Q: How can a nanobody grip a site where greasy side chains lie among acidic ones? The target is a clan AA aspartic protease from Bacteroidota, possibly just one domain.

Target sequence: MRCMQRIHNSDKPQSSNKRKIMIIKIPIKNLDIEGDGCHLLVKAAFNSKHKGFLIIDTGASKSVFDMKQLENIIEIIPHEPETIKSSGISQGFLENKMGLLKKIKIGELTLTDYPVVLLDLSHINKLYEDFFNKPIWGLLGGDFLKQYQAKINYKNNSLILDIPKHPIKKNLRRKK

Starting nanobody: EVQLVESGGGLVQAGGSLRLSCVASGITIEDRAMAWYRQPPGNERDWVATIYSKYTFYADSVKGRFTVSRDNAKNTLYLQMNSLEPEDTATYYCWDNRNRIWGQGTLVTVSS

A: It must cover nonpolar surface while giving nearby charges polar partners. The target offers a loop from E75 to E80, including I77 and P78, beside strands bearing M98, L100, D113 and P115. Numbering is sequential along each chain, without an antibody scheme. All structures and binding verdicts here come from computation, not measurement.

Q: What comes of round one: T50M and Y55V in the binder's CDR2, with W95D in CDR3?

A: The variant underperforms badly in silico. T50 hydrogen-bonds to the backbone of target P78, Y55 rests on target P115, and W95 grazes P78. Methionine lacks threonine's hydroxyl and aspartate brings charge toward an acidic loop, but with no reliable pose, neither explanation is certain.

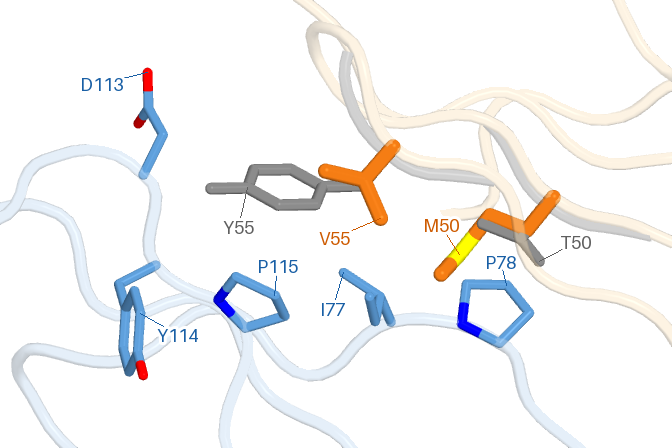
Y55V and T50M overlaid on the earlier pose near target P78 and P115, with old side chains gray, new ones orange and target residues blue. Dashes in these pictures mark polar contacts in a single prediction; the text counts only contacts that most of the models share.

Q: Round two tries T50K and Y55F on the starting design. How does it fare?

A: It is predicted to bind far worse, and its placement is uncertain. Phenylalanine keeps a ring for target P115, so the likelier problem is long, charged lysine replacing the compact threonine against target P78.

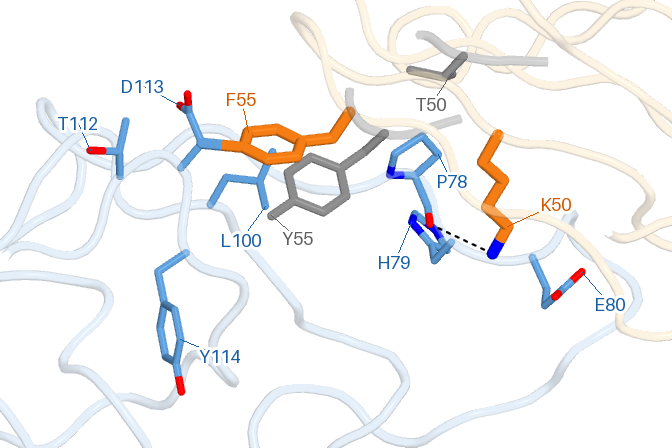
Y55F and T50K near target P78, H79 and D113.

Q: What about Y52L with Y55F, both in CDR2?

A: The modelled interface deteriorates sharply, leaving no dependable pose. Binder Y52 covers target L100 and hydrogen-bonds to target D113. Leucine is greasy but has neither the flat ring nor the hydroxyl, though Y55F may also contribute.

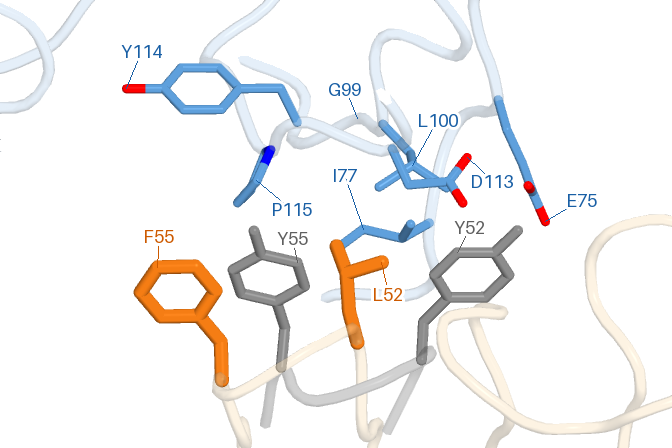
Y52L and Y55F near target L100, D113 and P115.

Q: And Y52R with Y55N?

A: These are predicted to diminish binding greatly, with no trustworthy placement. Arginine could in principle pair with target D113, but the aromatic faces against target L100 and P115 both disappear, plausibly at a higher cost.

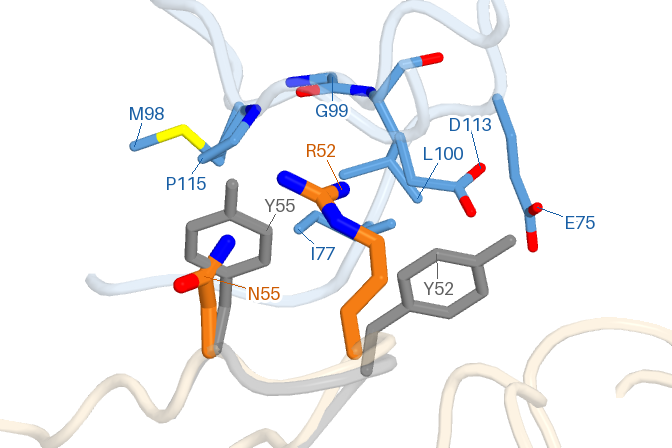
Y52R and Y55N overlaid on the earlier pose near target L100, D113 and P115.

Q: Round five combines Y52F, S53K and T56I in CDR2. What happens?

A: This design outperforms the start in silico and becomes the current lead. F52 loses the hydrogen bond but still covers target L100 and D113. K53 forms a salt bridge with D113, where serine had no lasting contact, and that probably outweighs the loss. Position 56 stays off the target, while binder F57 loosens from target I77.

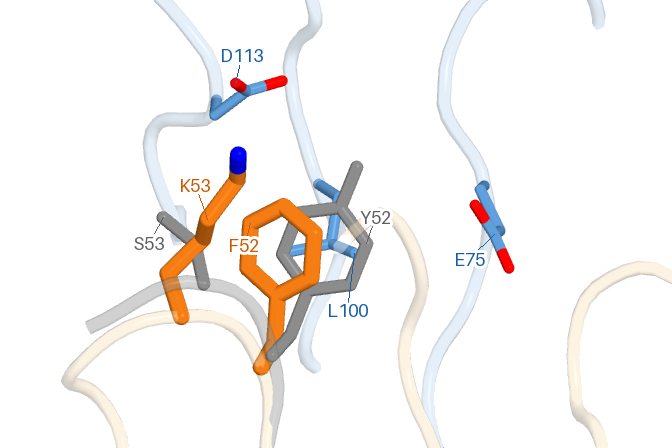
Y52F and S53K beside target E75, L100 and D113.

Q: What follows from adding R32H in CDR1 and F57Y in CDR2?

A: The modelled interface improves, so both join the current lead. F57 only brushes target I77, M98 and P115, whereas Y57 settles against target H79 and M98. That firmer seating is the likelier cause, since neither residue at binder position 32 makes steady contact, but the mutations are not separated.

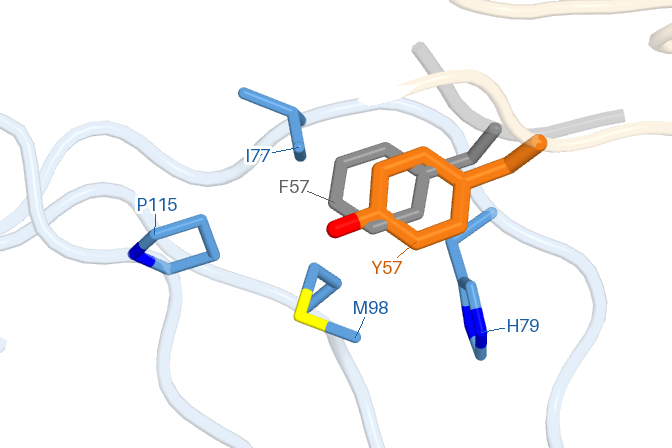
F57Y among target I77, H79, M98 and P115.

Q: How does Y55V do alongside R98P in CDR3?

A: The pair is predicted to bind much worse and yields no convincing pose. In the current lead, the backbone of binder R98 hydrogen-bonds to target E75. Proline has no amide hydrogen to donate, and valine offers target P115 less surface than tyrosine, so either could be responsible.

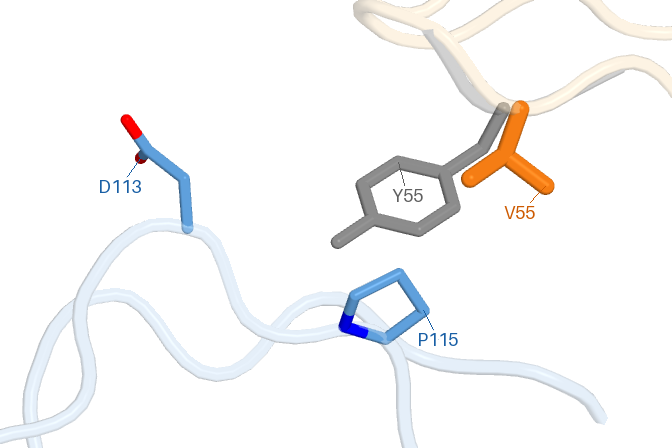
Y55V overlaid on the earlier pose near target D113 and P115.

Q: Round eight brings A35G in CDR1 and R98S. What is the result?

A: It underperforms the current lead in silico. S98 keeps the backbone bond to target E75 and adds a side-chain one. Glycine, however, lacks the methyl that A35 sets against target P78, and binder A33 and T50 lose their packing on target I77 and P78, respectively. Nonpolar fit here seems to count for more than the extra bond.

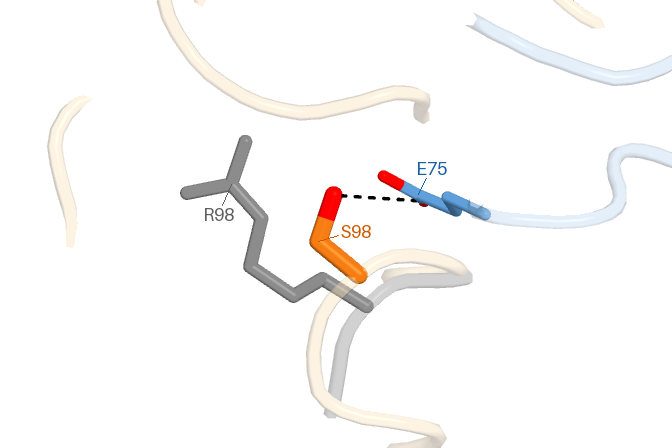
R98S beside target E75.

Q: What about F52Y with R98N?

A: Predicted binding falls steeply, and the pose becomes unreliable. Binder F52 lies on target L100 and D113, as tyrosine does in the starting design, which casts suspicion on R98N. Losing positive charge near target E75 might matter, but the contacts do not explain so large a drop.

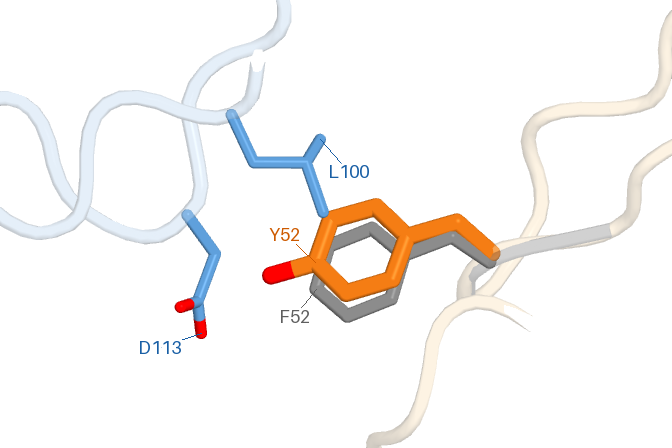
F52Y overlaid on the earlier pose near target L100 and D113.

Q: And F52Y with A33I in CDR1?

A: Together they are predicted to boost binding, and both enter the current lead. A33 touches target I77, while the larger I33 reaches target E75 and L100. Y52 keeps its packing and regains the hydrogen bond to target D113. Both changes plausibly help, and tyrosine is evidently tolerated here, further implicating R98N in the previous round.

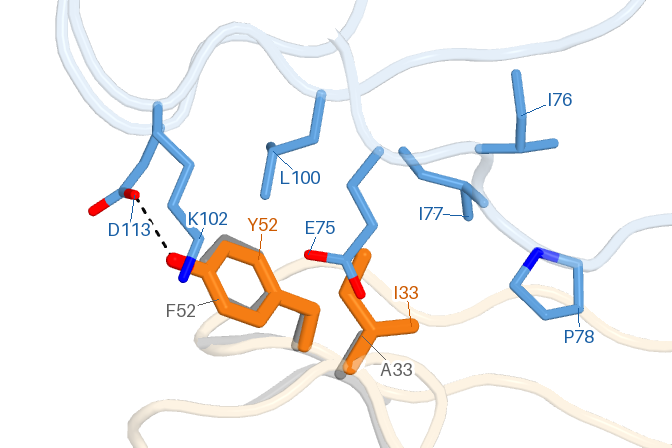
A33I and F52Y near target E75, I77, L100 and D113.

Q: Round eleven tests T50Y and Y52V. How does it compare?

A: The modelled interface deteriorates severely, with no credible pose. Tyrosine is probably too bulky for threonine's place against target P78, while valine has less reach toward target L100 and cannot hydrogen-bond to target D113.

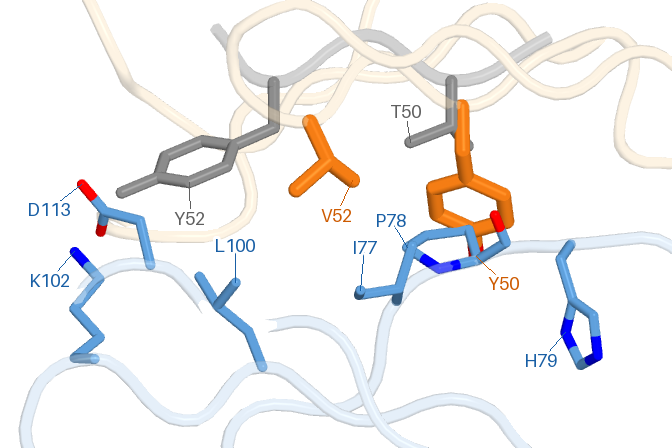
Y52V and T50Y overlaid on the earlier pose near target P78, L100 and D113.

Q: What do T50W and Y57F do?

A: They underperform by a wide margin in silico, and placement is again doubtful. Binder Y57 now lies on target I77 and M98, but earlier designs dock with phenylalanine there. That points toward tryptophan, which likely crowds the loop and forfeits threonine's bond to the backbone of target P78.

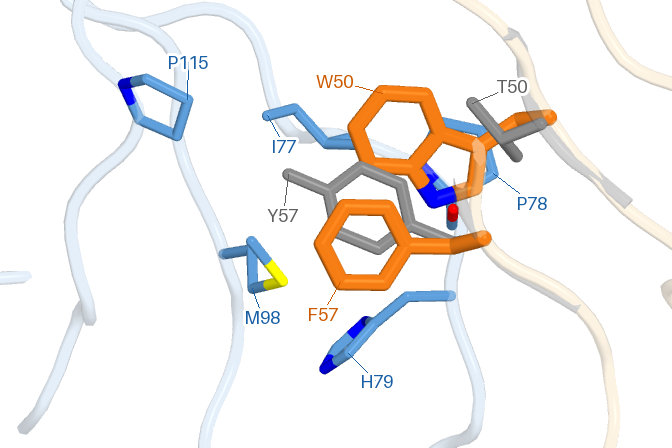
Y57F and T50W overlaid on the earlier pose near target I77, P78 and M98.

Q: How about Y57L and Y58H in CDR2?

A: The variant is predicted to bind worse. L57 only skims target I77, P78, H79 and M98, where tyrosine sits firmly on I77 and M98. Binder position 58 just grazes target E80 either way, so losing the broad ring at 57 is the more plausible cause.

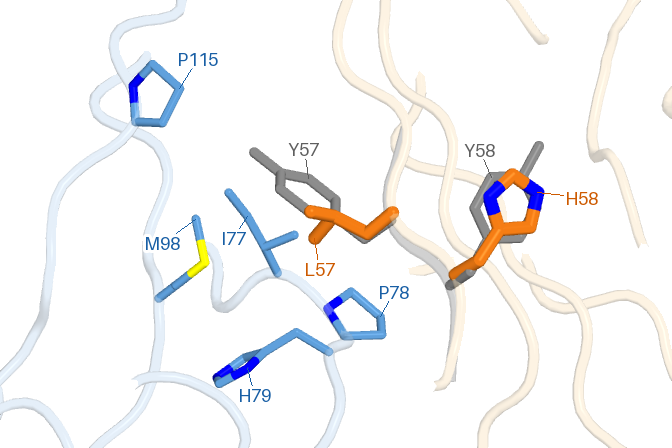
Y57L and Y58H near target I77, H79 and M98.

Q: What happens with I33F and Y58K?

A: These are predicted to diminish binding heavily, and no dependable pose emerges. A rigid phenyl ring may not fit where I33 meets target E75 and L100. Lysine might suit target E80, but Y58 scarcely reaches it, and the effects cannot be separated.

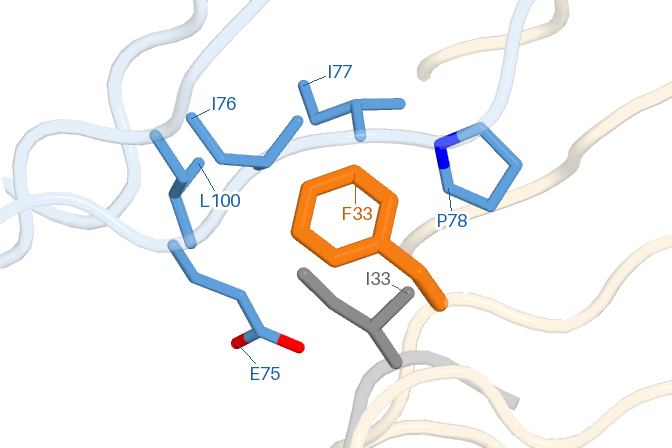
I33F near target E75, I77 and L100.

Q: And Y52N, Y55L and A59L, all in CDR2?

A: The modelled interface deteriorates. N52 makes only glancing contact with target L100 and D113, losing tyrosine's hydrogen bond. L55 still covers target P115 but drops the bond that Y55 makes to the D113 backbone in the current lead. L59 presses on target E80, which alanine hardly reaches, yet that apparently does not compensate.

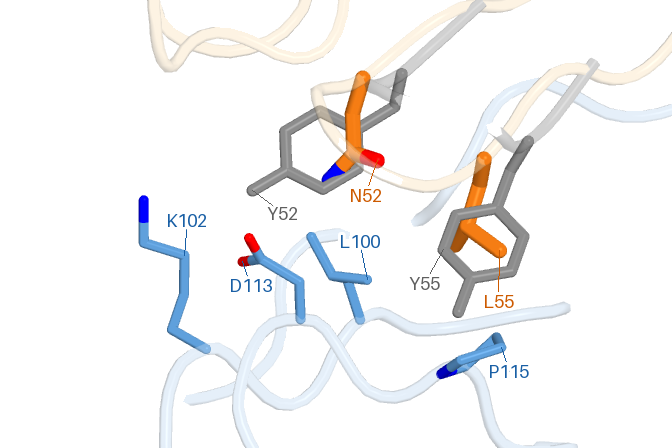
Y55L and Y52N near target L100, D113 and P115.

Q: Which design comes out best overall?

A: The one from round ten, carrying R32H, A33I, S53K, T56I and F57Y, with Y52 restored. It is predicted to bind far better than the start, although its modelled interface is only moderately certain.

Final nanobody: EVQLVESGGGLVQAGGSLRLSCVASGITIEDHIMAWYRQPPGNERDWVATIYKKYIYYADSVKGRFTVSRDNAKNTLYLQMNSLEPEDTATYYCWDNRNRIWGQGTLVTVSS

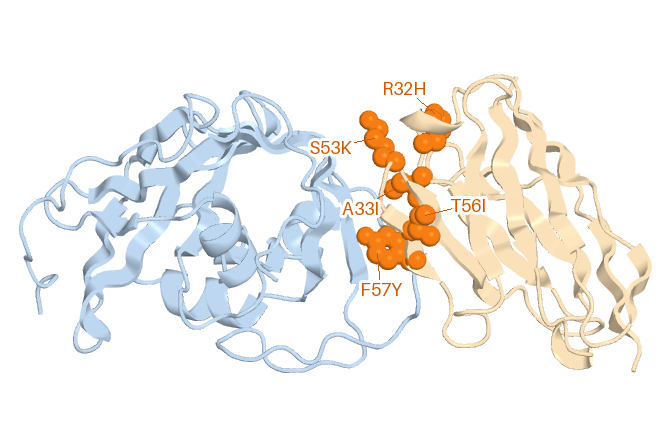
The whole final complex, with the target pale blue, the binder pale orange and side chains that differ from the start as orange spheres.

Q: What does this target want from a binder?

A: The predictions favor small side chains against target P78: binder A35 for packing and T50 for packing plus a backbone hydrogen bond. Framework W47 covers target P78 to E80, while binder N97 and the R98 backbone hydrogen-bond to target E75. Binder I33 adds branched, nonpolar contact with target E75 and L100.

Over the strands, they favor aromatics: binder Y52 on target L100, Y55 on target P115 and Y57 on target I77 and M98. Target D113 takes polar partners, with hydrogen bonds from binder Y52 and Y55 and a salt bridge from K53.

They disfavor long or bulky residues at binder position 50, nonaromatic ones at 52, 55 or 57, glycine at 35, phenylalanine at 33 and replacement of R98. Because every round combines mutations, each of these preferences remains an inference.